This site on a Brevibacillus phage ABA sandwich domain-containing protein mixes greasy helical side chains with acids, bases and a short loop. An antibody Fv has to cover the nonpolar surface while finding partners for the polar groups it buries. All structures here are computed rather than measured, as is every verdict on whether binding rises, falls or holds.

Target: MTEQQIVLTLATKIMGWKRYGETDFWYGDNGNLFDSSLWNPLQNIADAWMIMEKIKDTDIGDDFDDIMDHFNLTQITPEKIGRTVYCLTQR

Starting Fv: VH: EVQLVESGGGLVQPGGSLRLSCAASGFTFRKYFMHWVRQAPGKGLEWLGEIFSYIDDTDYADSVKGRFTISADTSKNTAYLQMNSLRAEDTAVYYCARQGDGRSRLGLDYWGQGTLVTVSS VL: DIQMTQSPSSLSASVGDRVTITCRASQDISNWLAWYQQKPGKAPKLLIYSASTLQSGVPSRFSGSGSGTDFTLTISSLQPEDFATYYCQQTLSNPLTFGQGTKVEIK

The two are predicted to dock like this:
Amino acid sequence: MTEQQIVLTLATKIMGWKRYGETDFWYGDNGNLFDSSLWNPLQNIADAWMIMEKIKDTDIGDDFDDIMDHFNLTQITPEKIGRTVYCLTQR
Amino acid sequence: EVQLVESGGGLVQPGGSLRLSCAASGFTFRKYFMHWVRQAPGKGLEWLGEIFSYIDDTDYADSVKGRFTISADTSKNTAYLQMNSLRAEDTAVYYCARQGDGRSRLGLDYWGQGTLVTVSS
Amino acid sequence: DIQMTQSPSSLSASVGDRVTITCRASQDISNWLAWYQQKPGKAPKLLIYSASTLQSGVPSRFSGSGSGTDFTLTISSLQPEDFATYYCQQTLSNPLTFGQGTKVEIK
Repeated sequence: MTEQQIVLTLATKIMGWKRYGETDFWYGDNGNLFDSSLWNPLQNIADAWMIMEKIKDTDIGDDFDDIMDHFNLTQITPEKIGRTVYCLTQR
Repeated sequence: EVQLVESGGGLVQPGGSLRLSCAASGFTFRKYFMHWVRQAPGKGLEWLGEIFSYIDDTDYADSVKGRFTISADTSKNTAYLQMNSLRAEDTAVYYCARQGDGRSRLGLDYWGQGTLVTVSS
Repeated sequence: DIQMTQSPSSLSASVGDRVTITCRASQDISNWLAWYQQKPGKAPKLLIYSASTLQSGVPSRFSGSGSGTDFTLTISSLQPEDFATYYCQQTLSNPLTFGQGTKVEIK
């Protein structure tokens, strides 16, 4: 899976954002268009935090917490957070 | 019961290559970080690297980065250590170990028996 | 990188002795510390995690204490099977690092 494909899945399946046609823009939480390049939870901790907040108190969030219980400080990175949530969406 | 079994050790010449295996059983393999640790004869323990097979992510000690590659096959519950460009100082017993969970503060709670690698002319 | 320094490097003791081994971290690691026992020709065995919590199946004569940078492993009454090398290890961050080991020998 490419990073771009993972980011698209997280944006649509977790954040609930919708792609504007065949463009590189998304409709966000309030219906505003924004450039998809401005959001990457695999590289940016603030963007990864948005995913963690969105899954809080859900079945995916519970499973994510179980997995993260096995991570040390250095192992908690935006890439690991995003990829783990992505894998949870694919089951 | 948790079990880890290393294999693939042996005698190899300097500059050679060797692949070690760590067969795991008794736990959900992809949920845990698996580690490689070595011990040269009469010396202490040296961490070499890790793999989190759920997302196929790895990290390495500087001493082996670029020469060693860690991989896993989750369908076989097996981690691998590919060692290339071997040197005399790589002579050691090689262990695989499992990283525990947050209750254990991530101690290496299960270890294999070790496999000896000897790098000699 | 977090360096772990053990003291002493070796010690001689008799069965029944109280043995104390220390470990110092180069930076604050809170209680993210493990102790291992290793006998000749065997893999290390986890004794203590979280600085002071005994792993299942470990005899109660083993205890750990400390937090931050200074940690202690104590064997309250040394038994014949306790003659081994002991290692501390920080579990907080990569690269994982071990102390150099403390060999406990028969006096």

Numbering is sequential along each chain. Binder residues are marked heavy or light, and all others belong to the target.

## Heavy 106 and light 92

How does affinity compare if the starting design takes heavy L106I and light L92E? It is predicted to be lower. Heavy L106 lies against H70, F71 and N72, while light L92 touches L73 and shares a backbone hydrogen bond with it. The variant has no reliable pose, but branching close to the backbone or a charge beside leucine could spoil the fit.

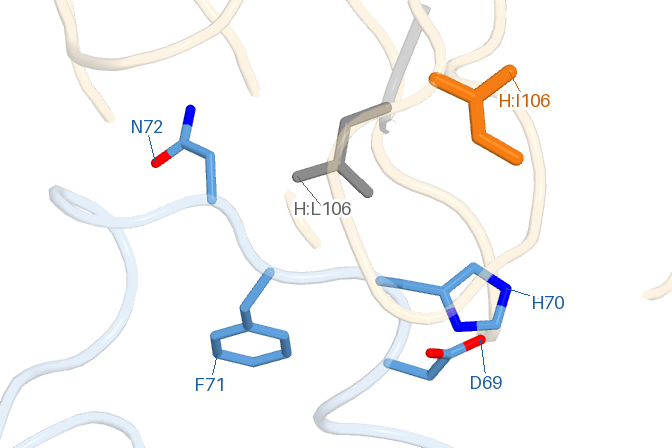
Heavy L106I is overlaid on the earlier pose near D69, H70, F71 and N72, with the old side chain gray, the new orange and the target blue. The close-ups each come from a single predicted structure, whose polar contacts are dashed; a bond that most other predictions lack is treated as absent in the text.

## Heavy 54 and 109

Is heavy Y54F/D109E an upgrade or a downgrade? A large predicted upgrade, and both mutations carry forward. In CDR-H2, heavy Y54 contacts I67, T84 and C87, whereas phenylalanine contacts I67, C87 and L88. Dropping the hydroxyl plausibly suits this nonpolar patch. Heavy 109 makes no lasting contact either way, though its contribution cannot be separated.

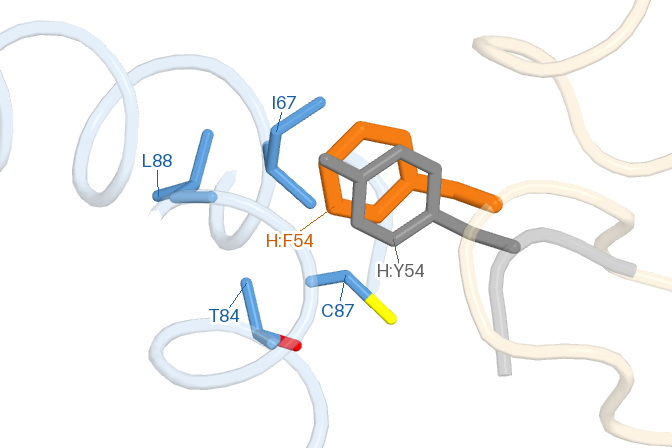
Heavy Y54F is shown with I67, T84, C87 and L88.

## Heavy 100 and 103

Any binding penalty from heavy G100H/R103A? Yes, a large predicted one. In CDR-H3, heavy G100 grazes H70 and heavy R103 rests against D69. No dependable pose emerges. Histidine may crowd the loop, and alanine removes a positive charge beside an acid.

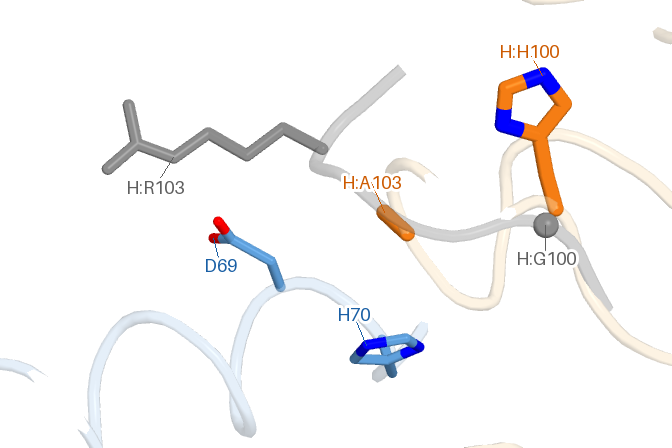
Heavy R103A/G100H is overlaid on the earlier pose near D69 and H70.

## Heavy 57 and light 93

Would heavy D57G with light S93A improve on the best design so far? No, the prediction is a major setback. Heavy D57 forms a salt bridge with K80, and light S93 touches T74. The new pose is uncertain, but glycine cannot keep that charge pair, and alanine lacks serine's hydroxyl.

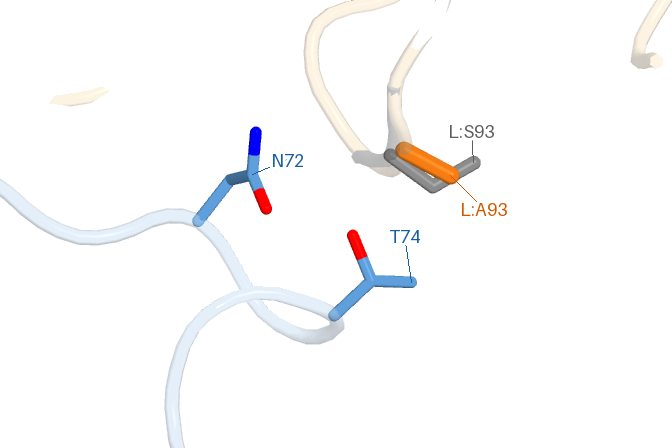
Light S93A is overlaid on the earlier pose near N72 and T74.

## Heavy 103 and light 93

Imagine heavy R103F with light S93P: how does affinity compare? It is expected to be much lower. The original residues meet D69 and T74 respectively, and the variant cannot be placed confidently. Phenylalanine offers the acid no countercharge, while proline may constrain CDR-L3 unhelpfully.

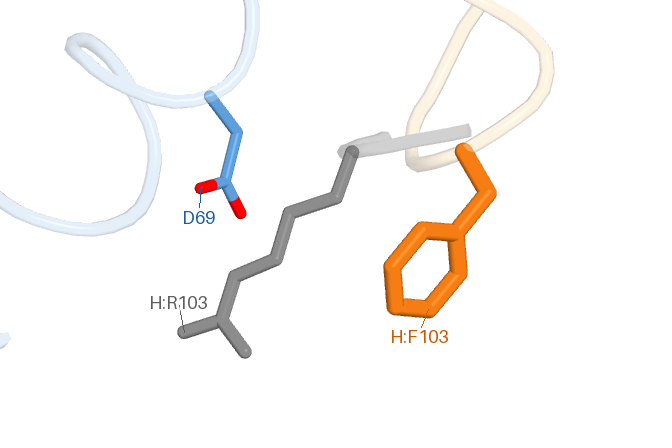
Heavy R103F is overlaid on the earlier pose beside D69.

## Light 93 and 96

Does light S93T/L96I upgrade binding or downgrade it? It is a computed upgrade, and both mutations stay. Light 93 shifts its contact from T74 to L73, and light N94 now nestles against T74. Threonine keeps the hydroxyl and adds a methyl, which may suit this partly greasy loop edge. Light 96 only brushes N72 before and after, and neither mutation is tested alone.

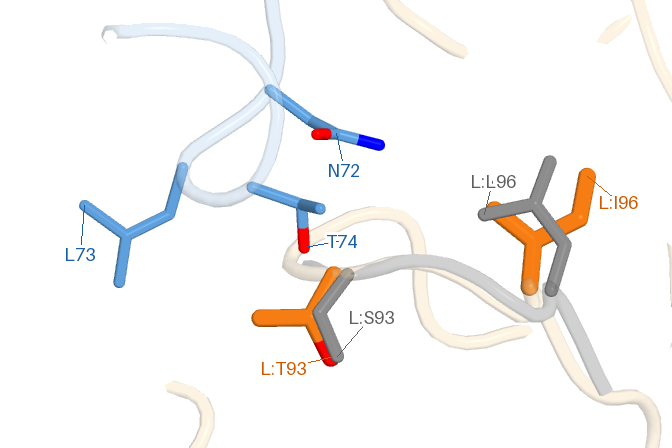
Light S93T/L96I is shown with N72, L73 and T74.

## Heavy 32 and 33

Does heavy Y32K/F33S cost any binding? Yes, a great deal in the model. Lysine still reaches H70, as heavy Y32 does, but serine gives up heavy F33's contacts with H70, F71 and Q75. Heavy L106 also leaves H70. Removing two CDR-H1 rings probably leaves this central surface poorly covered.

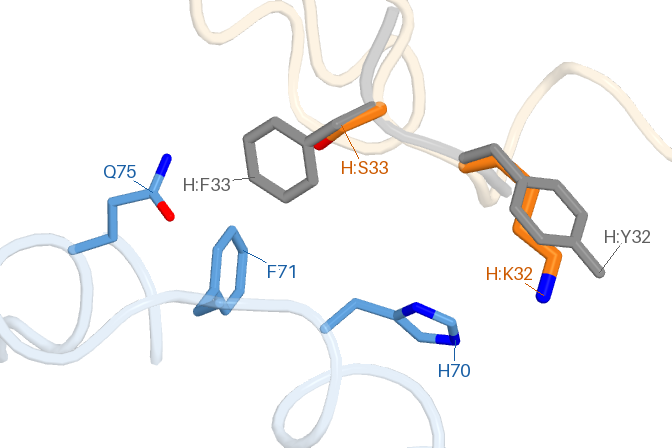
Heavy F33S/Y32K is shown with H70, F71 and Q75.

## Heavy 105 and light 92

Would switching to heavy R105G with light L92F help? Yes, binding is predicted to improve, and this becomes the best design so far. Heavy 105 has no stable target contact in either form. Light F92 loses leucine's packing and backbone bond with L73, only skimming N72, L73 and T74. Elsewhere, light T93 gains a hydrogen bond to T74, heavy K31 gains a backbone bond with H70, and heavy I55 reaches F71. The benefit may be indirect, since the mutated residues' own contacts do not explain it.

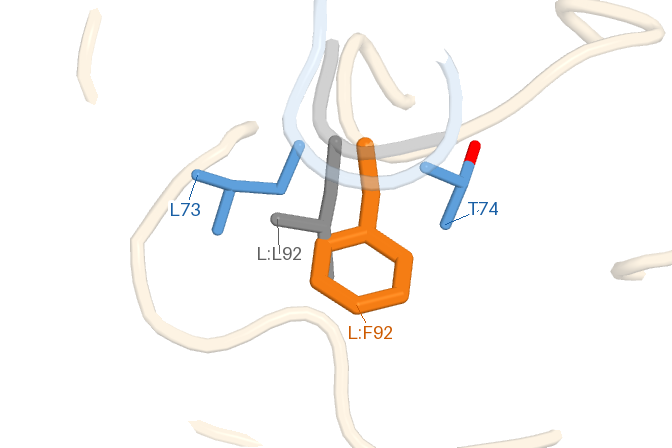
Light L92F is shown with L73 and T74.

## Heavy 31 and 101

Where does affinity land with heavy K31P/D101E? Far lower, by prediction. Proline barely reaches I67 and H70, losing heavy K31's packing and backbone bond. Heavy D101 sits against H70 and D69 despite sharing the latter's charge, while glutamate only grazes H70. Heavy G102 also loses its hydrogen bonds to D69, suggesting that this region needs precise backbone placement.

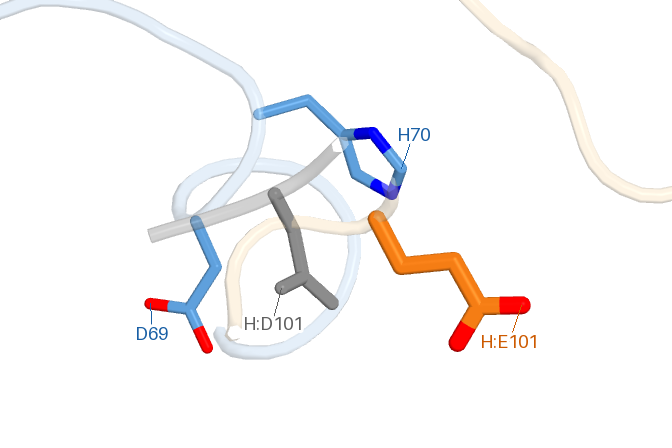
Heavy D101E is shown with D69 and H70.

## Heavy 54 and 106

Upgrade or downgrade for heavy F54W/L106I? A steep computed downgrade. Tryptophan keeps I67 but trades C87 and L88 for the acidic D63 and D66, perhaps because it is too bulky for the patch. Isoleucine keeps N72 and exchanges H70 for F71. Heavy I55 also loses K80 and its backbone bond with R83.

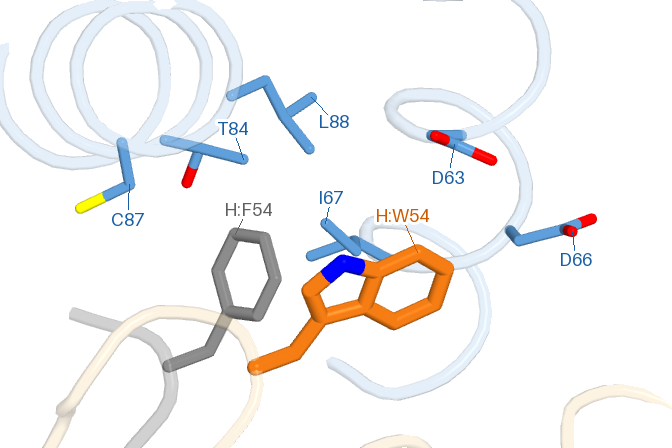
Heavy F54W is shown with D63, D66, I67, T84, C87 and L88.

## Heavy 57 and 103

Is there a penalty for heavy D57Q/R103Y? Yes, the modelled penalty is severe. Heavy D57 by now pairs with both K80 and R83. Neutral glutamine still touches K80 but forms neither salt bridge, and the backbone bonds linking heavy I55 and D56 with R83 disappear. Tyrosine lies against D69, which heavy R103 now barely reaches, but that seems poor compensation.

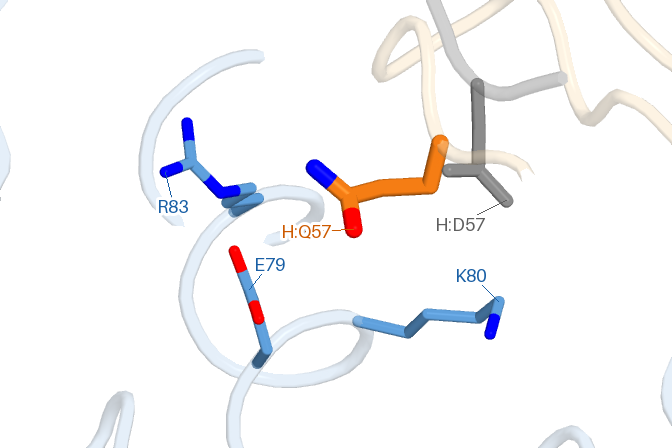
Heavy D57Q is shown with E79, K80 and R83.

## Heavy 52 and 54

Would adopting heavy F52Q/F54Y be an improvement? No, it is a predicted setback. Glutamine keeps heavy F52's contact with I67 but loses F71. Tyrosine keeps I67 and L88, leaves C87, and reaches D63 and R91, with a backbone bond to the latter. New salt bridges join heavy R30 to D63 and heavy K31 to D66, yet they apparently cannot offset the lost nonpolar fit and heavy I55's lost hold on K80 and R83.

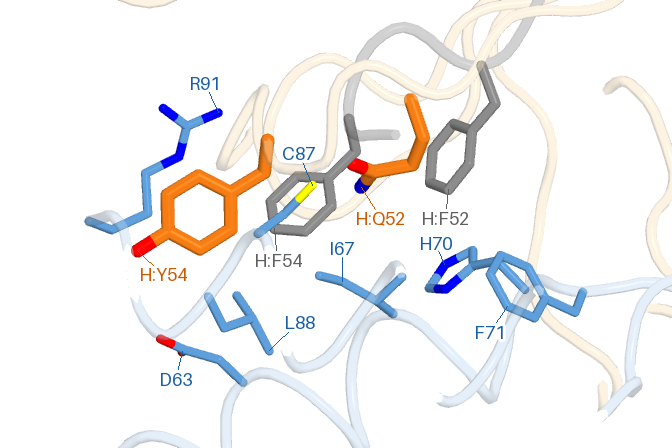
Heavy F54Y/F52Q is shown with D63, I67, H70, F71, C87, L88 and R91.

## Heavy 57 and 103 again

Picture heavy D57W/R103H: what happens to affinity? It is expected to fall sharply. Tryptophan leans on K80 but forfeits both salt bridges, and histidine makes no sustained target contact. Bulk seems no substitute for charge at heavy 57, although every replacement there comes with a second mutation.

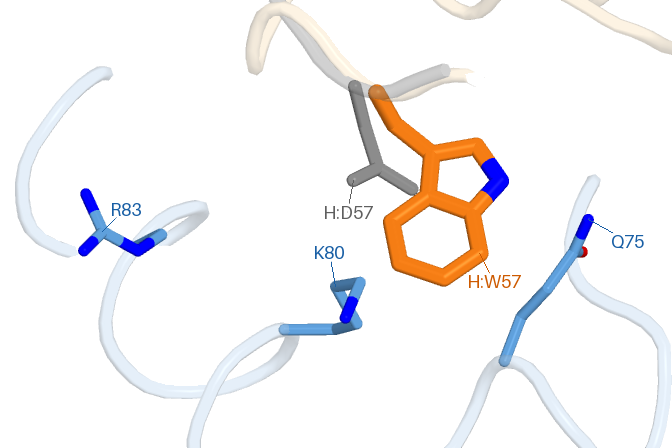
Heavy D57W is shown with Q75, K80 and R83.

## Heavy 50 and 99

Is heavy E50N/Q99L a step up or down for binding? A step down, as modelled. Heavy E50 hydrogen-bonds to Q75, which the shorter asparagine scarcely reaches. Leucine touches H70 but cannot reproduce heavy Q99's bond to its backbone. Losing these two polar links probably outweighs the added packing.

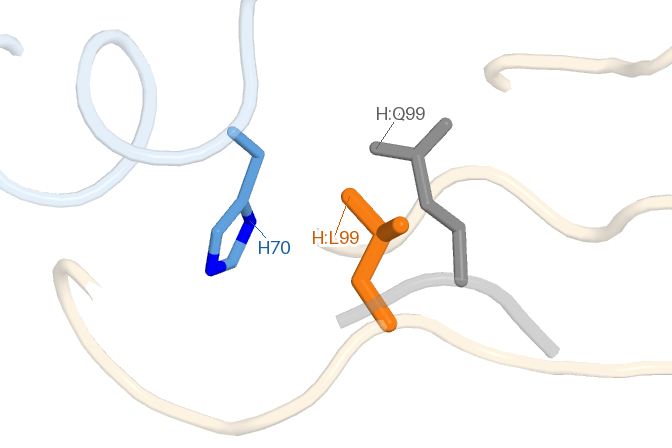
Heavy Q99L is shown with H70.

## Heavy 32 and 54

Does heavy Y32S/F54M carry a binding penalty? Yes, a large one is predicted. Serine abandons heavy Y32's contact with H70, and methionine keeps I67 and C87 but misses L88. Heavy G100 gains a backbone bond with H70 as heavy K31 loses one. Both rings may supply a shape that smaller or more flexible side chains cannot.

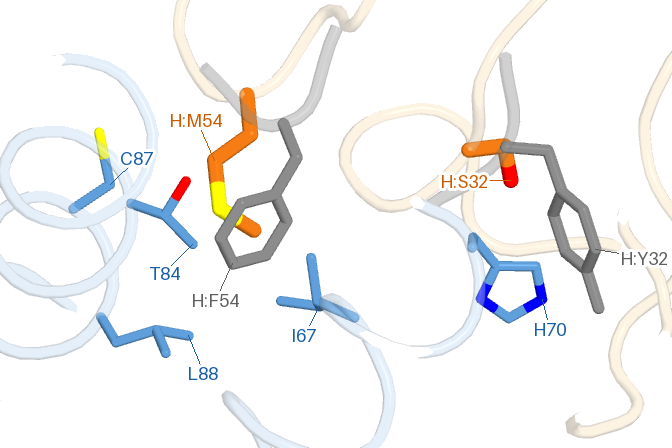
Heavy F54M/Y32S is shown with I67, H70, T84, C87 and L88.

## What this target wants

The best design overall carries heavy Y54F/R105G/D109E and light L92F/S93T/L96I. It has a confidently modelled interface and is predicted to bind far better than the starting Fv.

Final Fv: VH: EVQLVESGGGLVQPGGSLRLSCAASGFTFRKYFMHWVRQAPGKGLEWLGEIFSFIDDTDYADSVKGRFTISADTSKNTAYLQMNSLRAEDTAVYYCARQGDGRSGLGLEYWGQGTLVTVSS VL: DIQMTQSPSSLSASVGDRVTITCRASQDISNWLAWYQQKPGKAPKLLIYSASTLQSGVPSRFSGSGSGTDFTLTISSLQPEDFATYYCQQTFTNPITFGQGTKVEIK

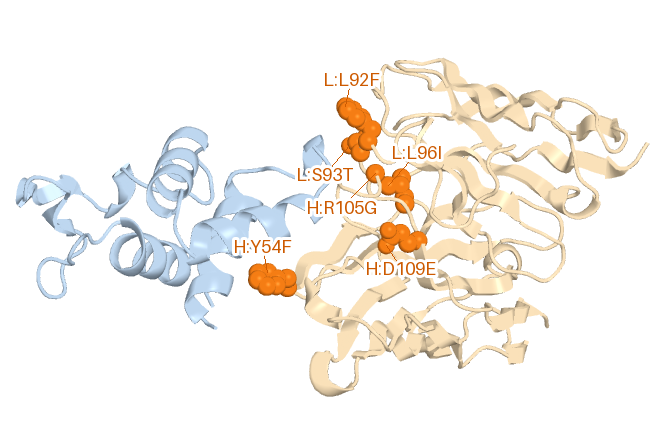
The final complex shows the target in pale blue, the binder in pale orange and the changed side chains as orange spheres.

Because the mutations come in pairs, preferences at single positions remain inferences. The predictions favor a nonpolar core: phenylalanine at heavy 54 against I67, C87 and L88, aromatic rings at heavy 32, 33 and 52 over H70, F71 and I67, and aliphatic support from heavy I55 and L106.

Around that core, they favor an acid at heavy 57 for K80 and R83, hydrogen bonds from heavy E50 to Q75 and heavy Q99 to the H70 backbone, and light T93 and N94 meeting T74 and N72. They also favor keeping heavy K31 and heavy 100 to 103 unchanged beside D69 and H70.

They disfavor neutralizing heavy 57, stripping away the rings, making heavy 54 larger or more polar, and placing proline at heavy 31 or light 93.